# Side-chain swaps in a nanobody against an *Acinetobacter* DUF2218 domain-containing protein

Target sequence: MKSTADIFTTDAARIAKRLVNHWKHKFEIEQESSSFTIIMPEAWVLLSPQPEHLHVSIEASEEKLSHLEHVVLDHLIRMGQTPLTATWTQV

Starting nanobody, numbered sequentially along the chain: QVQLVESGGGLVRPGGSLRLSCAASGSISDDSVMGWYRQAPGKQRELVARIRSWAPPDYADSVKGRFTISRDNAKNAVYLQMNSLKPEDTAVYYCNAYDLESIFEEYWGQGTQVTVSS

Predicted starting complex, target first:
């Protein structure tokens, strides 16, 4: 199952990098260009910074997807120290 | 191990109020995310409210303005004040928690029934 969101922020690159730096001690990180993939047990999280938003994609089992949506947003808010909102679209 | 125990459910008339409590036993960090979900018969479990010390509380649109989540870190407790209750709020309410540093360790309470009926 896959879910995506575009989170409005002009600080997408900094927030994404802070999350990657926080999680690189627990998970494998793959970088391609300005995007990061965080590899988790039976899941992955793609962070794709843009000038006006952070694009987020999560792939996980149906049972874990909703929880990971919350986890990723919670961590992005923590890393950015700013309110962020996400509307998740399952694809 | 963390255990979550809900209390405060019951039967109430439309327009009434209830206060749910959730006590956490065991060691849970102040950075944990705690919240309330609910499940009505024949429906999927849905988020009601979440509280994080480092961000504003999150509410489902259907409860905004009527429900208030709060947390007492000293007691490891989270509360849900439910005002202006409606029949569609009838559900089993579950306390939930996870730690930011142990994201795959999600804890659930046993649930407490809330029934809003004439």
């Amino acid at each position: 199952m896959k879910s995506t969101a575009d989170i409005f922020t002009t600080d997408a690159a900094r927030i994404a990098k802070r999350l990657v730096n926080h999680w690189k001690h627990k998970f494998e990180i793959e970088q391609e260009s300005s995007s990061f993939t965080i590899i988790m047990p039976e899941a992955w999280v793609l962070l794709s910074p843009q000038p006006e938003h952070l694009h987020v994609s999560i792939e996980a089992s149906e049972e874990k997807l909703s929880h990971l949506e919350h986890v990723v947003l919670d961590h992005l808010i923590r890393m950015g120290q700013t309110p962020l909102t996400a509307t998740w679209t399952q694809v | 191990q963390v255990q979550l125990v809900e209390s405060g459910g019951g039967l109430v008339r439309p327009g009434g109020s209830l206060r749910l409590s959730c006590a956490a036993s065991g060691s849970i960090s102040d950075d944990s995310v705690m919240g309330w979900y609910r499940q009505a018969p024949g429906k999927q479990r849905e988020l009601v409210a979440r509280i994080r010390s480092w961000a504003p509380p999150d509410y489902a649109d259907s409860v905004k303005g009527r429900f208030t989540i709060s947390r007492d870190n000293a007691k490891n407790a989270v509360y849900l004040q439910m005002n202006s209750l409606k029949p569609e709020d009838t559900a089993v309410y579950y306390c939930n928690a996870y730690d930011l540093e142990s994201i795959f360790e999600e804890y659930w309470g046993q649930g407490t029934q809330v029934t809003v009926s004439s």

All structures and binding effects described here were inferred by computation, not measured.

## 1. D31E and Y98L

In the starting nanobody, Asp31 of CDR1 formed a salt bridge with the target's Arg78, while Tyr98 of CDR3 lay against His67 and Val71 and hydrogen-bonded to Asp74. Predicted binding was far weaker after the swaps, and no reliable pose emerged. Glutamate preserves the charge, so losing the tyrosine's ring and hydroxyl seemed the likelier cause, although neither swap was isolated.

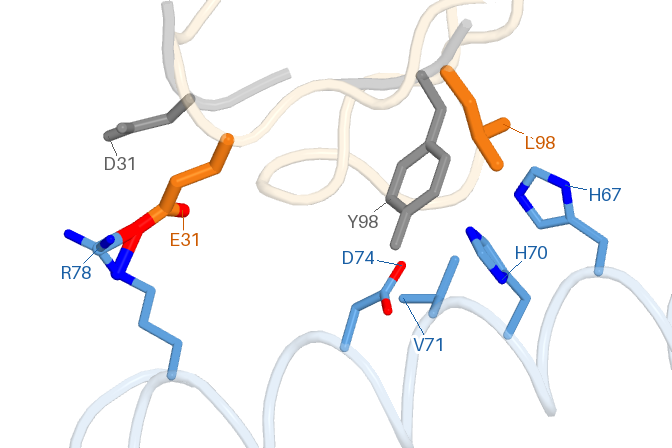
Y98L and D31E, with old side chains gray, new ones orange, and the target's His67, His70, Val71, Asp74 and Arg78 blue. The close-ups each come from a single predicted structure, whose polar contacts are dashed; the discussion ignores those that don't recur across predictions.

## 2. S32Y

Ser32 in CDR1 had no persistent contact with the target. The predicted effect of tyrosine was positive, and this variant became the template for further swaps. Tyr32 made no steady contact either, but the binder's Arg52 now packed against the target's Asp74, and Trp54 hydrogen-bonded to that aspartate's backbone. The benefit may have come indirectly, through the positioning of CDR2.

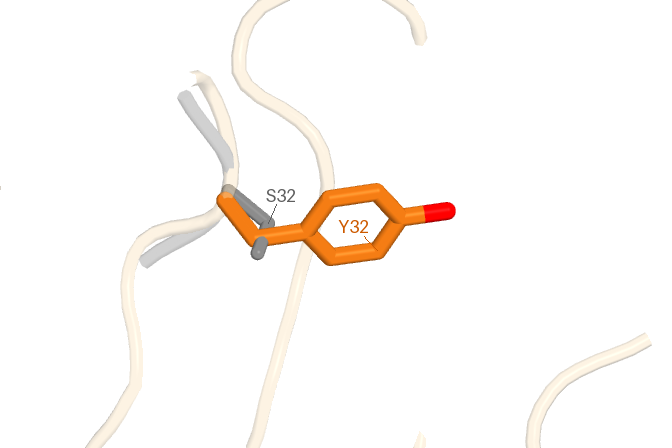
S32Y, with no target residue close enough to be drawn.

## 3. E101S and F104W

In CDR3, Glu101 held the target's Lys26 through a salt bridge and a backbone hydrogen bond, and Phe104 rested on Phe27, Met40 and Pro41. The variant was predicted to bind much worse. Ser101 kept only the backbone bond, Trp104 lay instead against Ala43, Lys64, His67 and Leu68, and the binder's Ile103 exchanged Met40 for Trp23. Either the missing charge or the displaced ring could have been responsible.

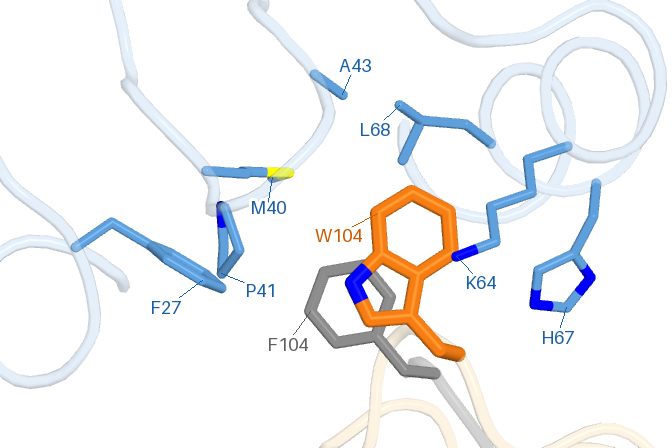
F104W with target residues Phe27, Met40, Pro41, Ala43, Lys64, His67 and Leu68.

## 4. W54F

Trp54 in CDR2 covered the target's Asp74, Ile77 and Arg78 and hydrogen-bonded to the Asp74 backbone. With phenylalanine, predicted binding was essentially unchanged, and the template was retained. Phe54 covered the same residues without the hydrogen bond, suggesting that packing mattered more. Elsewhere, the binder's Glu101 gained a salt bridge to Arg78, while Arg52 and Ile103 lost some packing.

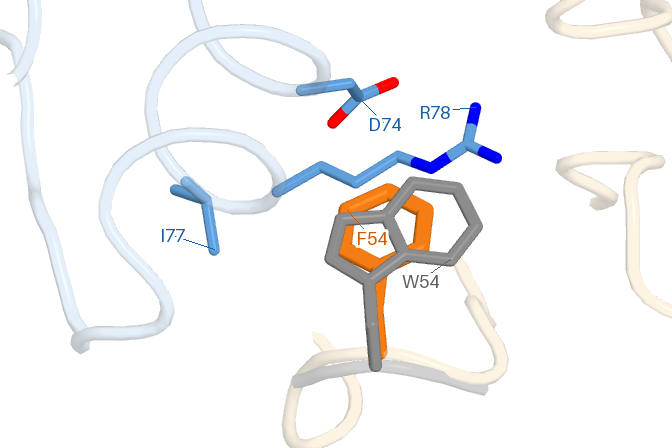
W54F beside the target's Asp74, Ile77 and Arg78.

## 5. R50I and Y98E

Arg50 in CDR2 leaned on the target's His70 and paired with Asp74, which also accepted the hydrogen bond from Tyr98. The predicted effect was strongly negative, with no dependable model of the complex. Together the swaps removed two partners of Asp74 and introduced a like charge nearby, probably an unfavorable combination.

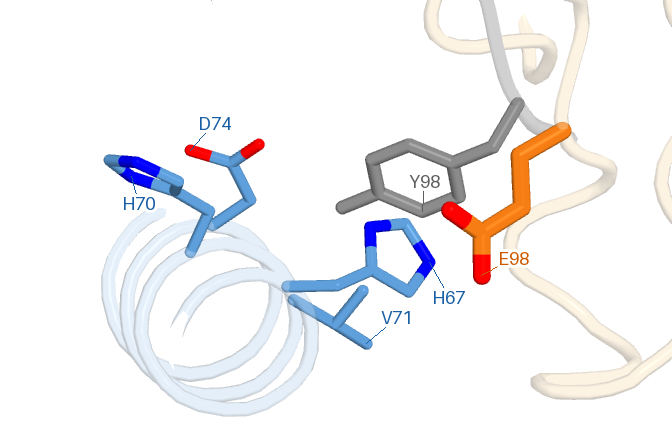
Y98E near the target's His67, His70, Val71 and Asp74.

## 6. R50H

Here the binder's Arg50, which contacted His70 and Asp74, was replaced alone. The variant was inferior by the score. His50 still packed against the target's His70 but made no salt bridge, presumably because histidine is shorter and mostly uncharged.

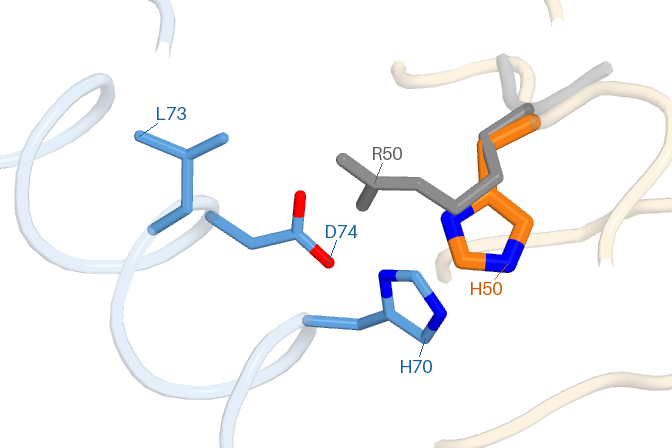
R50H with the target's His70, Leu73 and Asp74.

## 7. R52D and F104T

The binder's Arg52 supplied a second salt bridge to the target's Asp74, and Phe104 covered Phe27, Met40 and Pro41. This variant was predicted to bind far more weakly and could not be placed with confidence. Aspartate might have repelled Asp74, while threonine was probably too small to cover the hydrophobic patch.

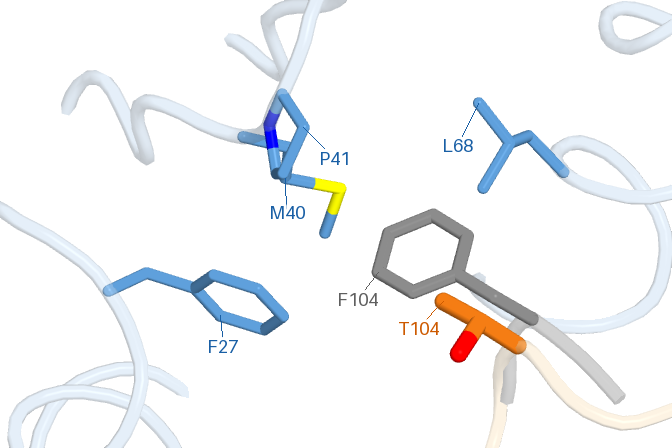
F104T laid onto the template's pose, with the target's Phe27, Met40, Pro41 and Leu68.

## 8. D31N, I103W and E106Y

The binder's Asp31 paired with the target's Arg78. In CDR3, Ile103 touched Phe27, Met40 and Val71, and both its backbone and Glu106 hydrogen-bonded to His67. The net predicted effect was neutral, so the template stood. Trp103 additionally reached Trp23, Leu68 and His75, but Asn31 made only a hydrogen bond to Arg78, and Tyr106 merely packed against His67. Broader packing may have offset the weaker polar interactions.

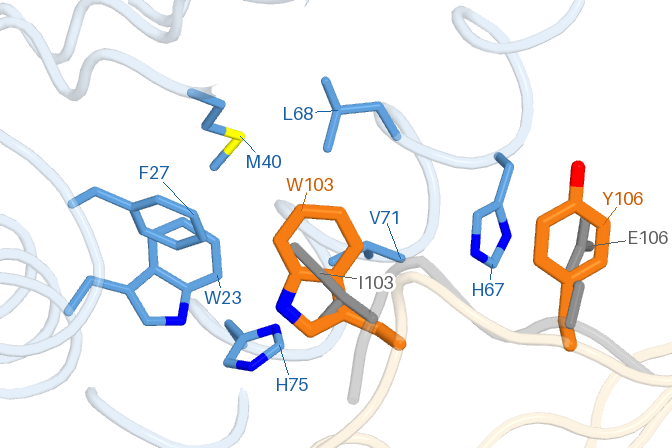
I103W and E106Y among the target's Trp23, Phe27, Met40, His67, Leu68, Val71 and His75.

## 9. R52W, Y98S and L100Q

The binder's Arg52 and Tyr98 both engaged the target's Asp74. Leu100 in CDR3 lay against His75 and Arg78, with a backbone hydrogen bond to His75. The variant was predicted to bind far worse and lacked a trustworthy pose. Serine and glutamine offered less nonpolar surface than the residues they replaced, but no single swap could be blamed.

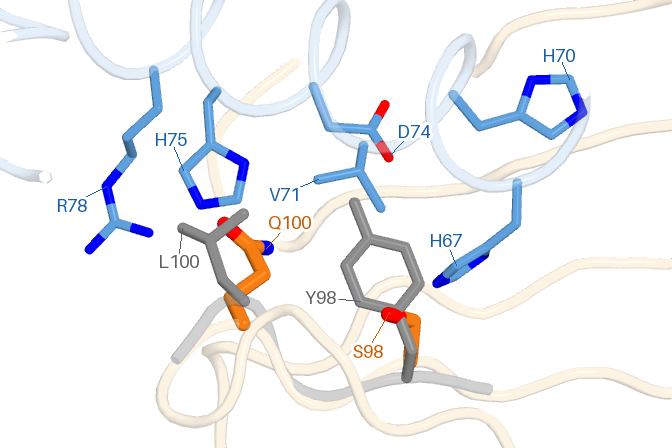
L100Q and Y98S laid onto the template's pose, near the target's His67, Val71, Asp74, His75 and Arg78.

## 10. M34L and L100W

Met34 in CDR1 had no lasting target contact, whereas Leu100 touched the target's His75 and Arg78. The variant was predicted to bind more tightly, and both swaps entered the template. Trp100 kept leucine's contacts, extended to His22 and Met79, and hydrogen-bonded to His22. The binder's Phe104 also gained Leu68. The broad indole ring plausibly filled unused space, although Leu34, still without steady contacts, may have contributed indirectly.

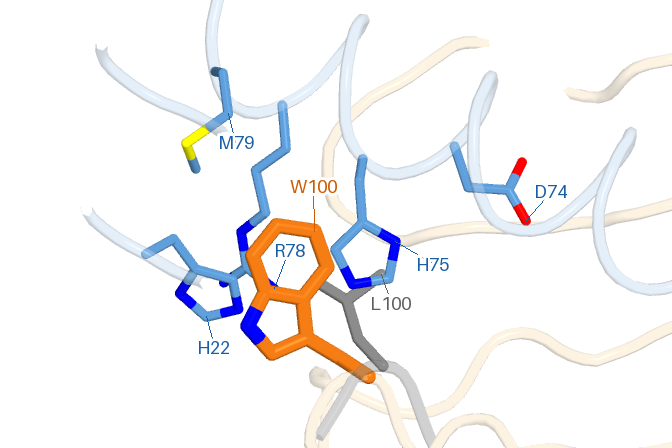
L100W with the target's His22, Asp74, His75, Arg78 and Met79.

## 11. I103Y

The binder's Ile103 now sat among the target's Trp23, Phe27, Met40 and Val71. Tyrosine had a large negative effect on predicted binding. It kept the backbone bond to His67 but packed only against Lys26 and Phe27. Since tryptophan had been accommodated in an earlier template, the ring's shape or polar hydroxyl seemed a better explanation than bulk alone.

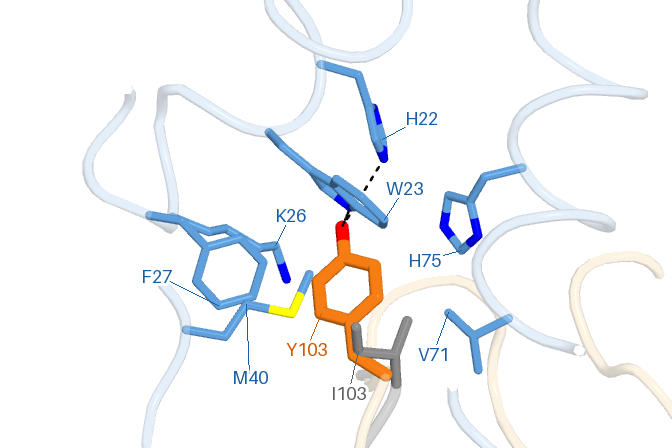
I103Y with target residues including Trp23, Lys26, Phe27, Met40 and Val71.

## 12. A55P, Y98V and I103V

Ala55 in CDR2 only grazed the target's Ile77, Tyr98 contacted His67, Val71 and Asp74, and Ile103 occupied the hydrophobic patch around Phe27. The variant was far inferior by the score, and its placement was uncertain. Both valines reduced the surface available for packing, and proline might also have distorted CDR2.

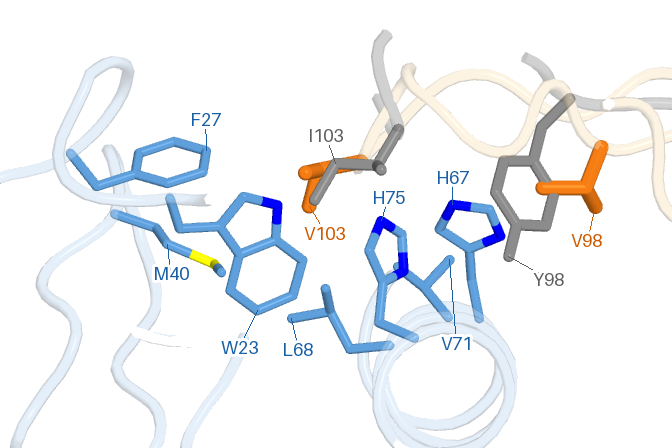
I103V and Y98V near the target's Trp23, Phe27, Met40, His67 and Val71.

## 13. V33S and W54Y

Val33 in CDR1 packed against the target's Asp74, as did Trp54, which also reached Ile77 and Arg78. Predicted binding became much weaker. Ser33 hydrogen-bonded to His70 and Asp74, and Tyr54 to Asp74, but Tyr54 no longer touched Ile77. The binder also lost the Arg50 salt bridge and the contact of Phe104 with Leu68. The new hydroxyls may have competed with Arg50 for Asp74.

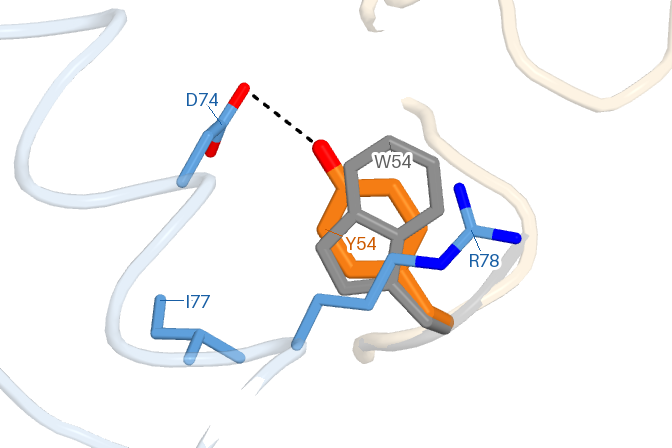
W54Y beside the target's Asp74, Ile77 and Arg78.

## 14. F104I

The binder's Phe104 spanned the target's Phe27, Met40, Pro41 and Leu68. With isoleucine, the variant was predicted to bind much more weakly. Ile104 lost all four contacts and only brushed His67. Hydrophobicity alone apparently could not replace the reach and flat face of the phenyl ring.

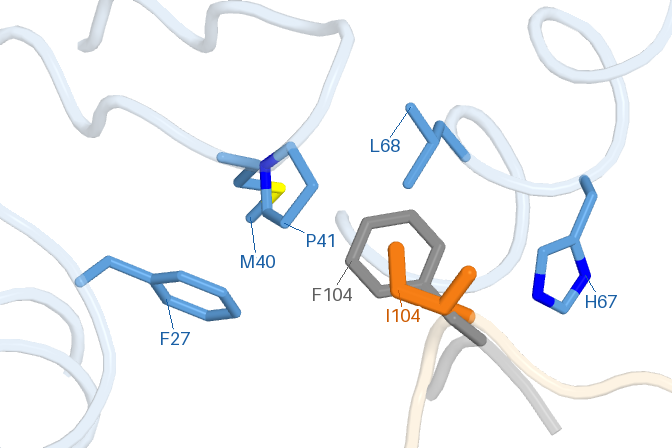
F104I with the target's Phe27, Met40, Pro41, His67 and Leu68.

## 15. S29T, R52L and D99N

Neither Ser29 in CDR1 nor Asp99 in CDR3 contacted the target consistently, while Arg52 packed against Asp74 and formed a salt bridge with it. The variant was superior by the score and became the template. Leu52 kept only the packing, and Thr29 and Asn99 made no steady contacts, so the contacts did not explain the gain. This salt bridge was dispensable in this combination, perhaps because the binder's Arg50 already balanced the charge.

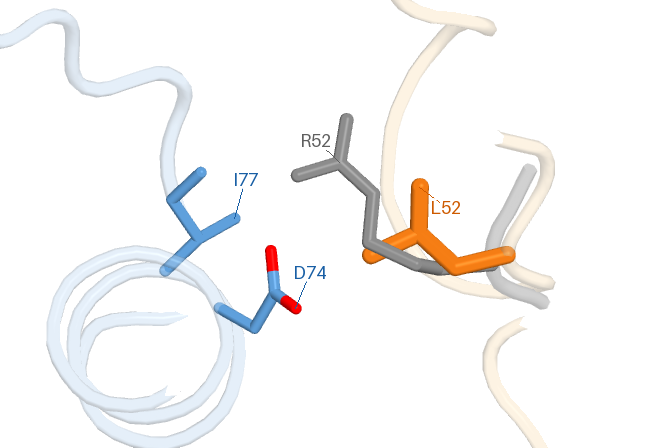
R52L near the target's Asp74 and Ile77.

## 16. E106Y

The binder's Glu106 lay against the target's His67 and hydrogen-bonded to it. Made alone, the swap to tyrosine had a strongly negative predicted effect. Tyr106 preserved the packing but not the hydrogen bond, which suggested that the carboxylate mattered. In variant 8, the accompanying swaps or the different template may have masked this cost.

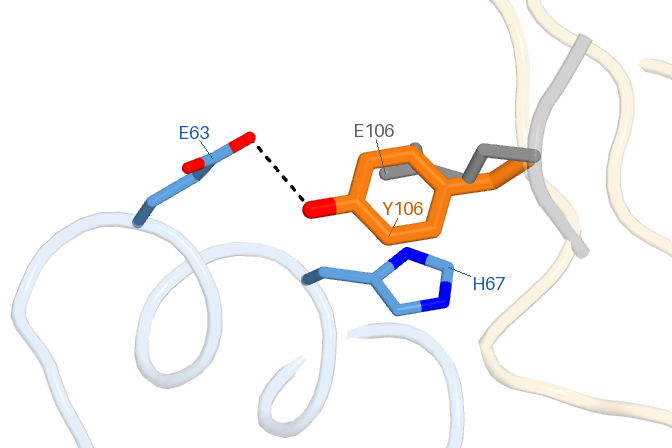
E106Y beside the target's Glu63 and His67.

## 17. Y98R

The binder's Tyr98 still rested on the target's His67 and Val71 while hydrogen-bonding to Asp74. The arginine variant was predicted to bind far worse. Arg98 formed a salt bridge with Asp74 and touched His67 and His70, but left Val71. The ion pair apparently did not compensate for the ring's packing.

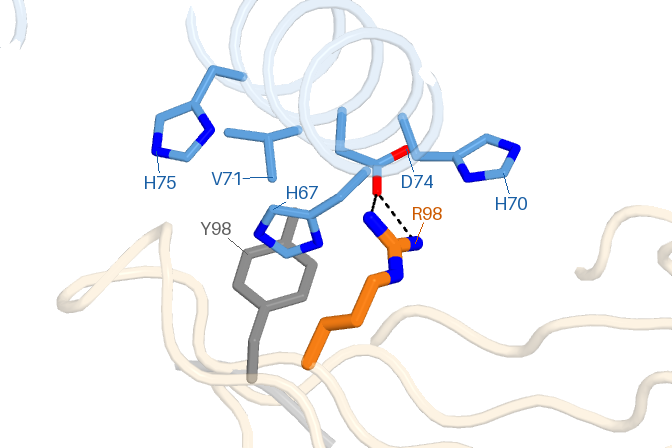
Y98R with the target's His67, His70, Val71, Asp74 and His75.

## What the predictions favored

The best design was variant 15, carrying S29T, S32Y, M34L, R52L, D99N and L100W. It was predicted to bind far better than the starting nanobody, with a confidently modelled interface.

Final sequence: QVQLVESGGGLVRPGGSLRLSCAASGSITDDYVLGWYRQAPGKQRELVARILSWAPPDYADSVKGRFTISRDNAKNAVYLQMNSLKPEDTAVYYCNAYNWESIFEEYWGQGTQVTVSS

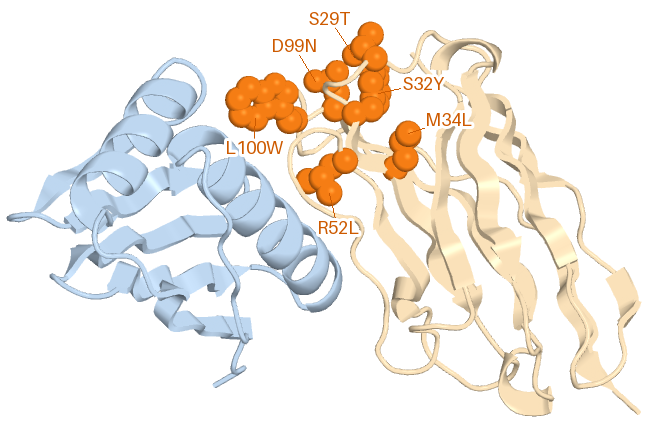
The final complex, with the target pale blue, the binder pale orange and side chains that differ from the start as orange spheres.

Along the target helix from His67 to Met79, the predictions favored broad rings: Tyr98 over His67 and Val71, Trp54 (or phenylalanine) over Ile77 and Arg78, and Trp100, introduced alongside Leu34, between His75, Met79 and nearby His22. The hydrophobic patch around Phe27 and Met40 suited the binder's Ile103 and Phe104.

The favored polar partners were Arg50 and the Tyr98 hydroxyl for the target's Asp74, and Glu106 for His67. The binder's Asp31 and Glu101 paired with Arg78 and Lys26, although neither was tested alone, and leucine sufficed at position 52.

The predictions argued against replacing Tyr98 or Phe104, since every variant that did so fared much worse. They also disfavored tyrosine alone at 103 or 106, histidine at 50, and extra polar contacts to the target's Asp74 made at the expense of existing packing.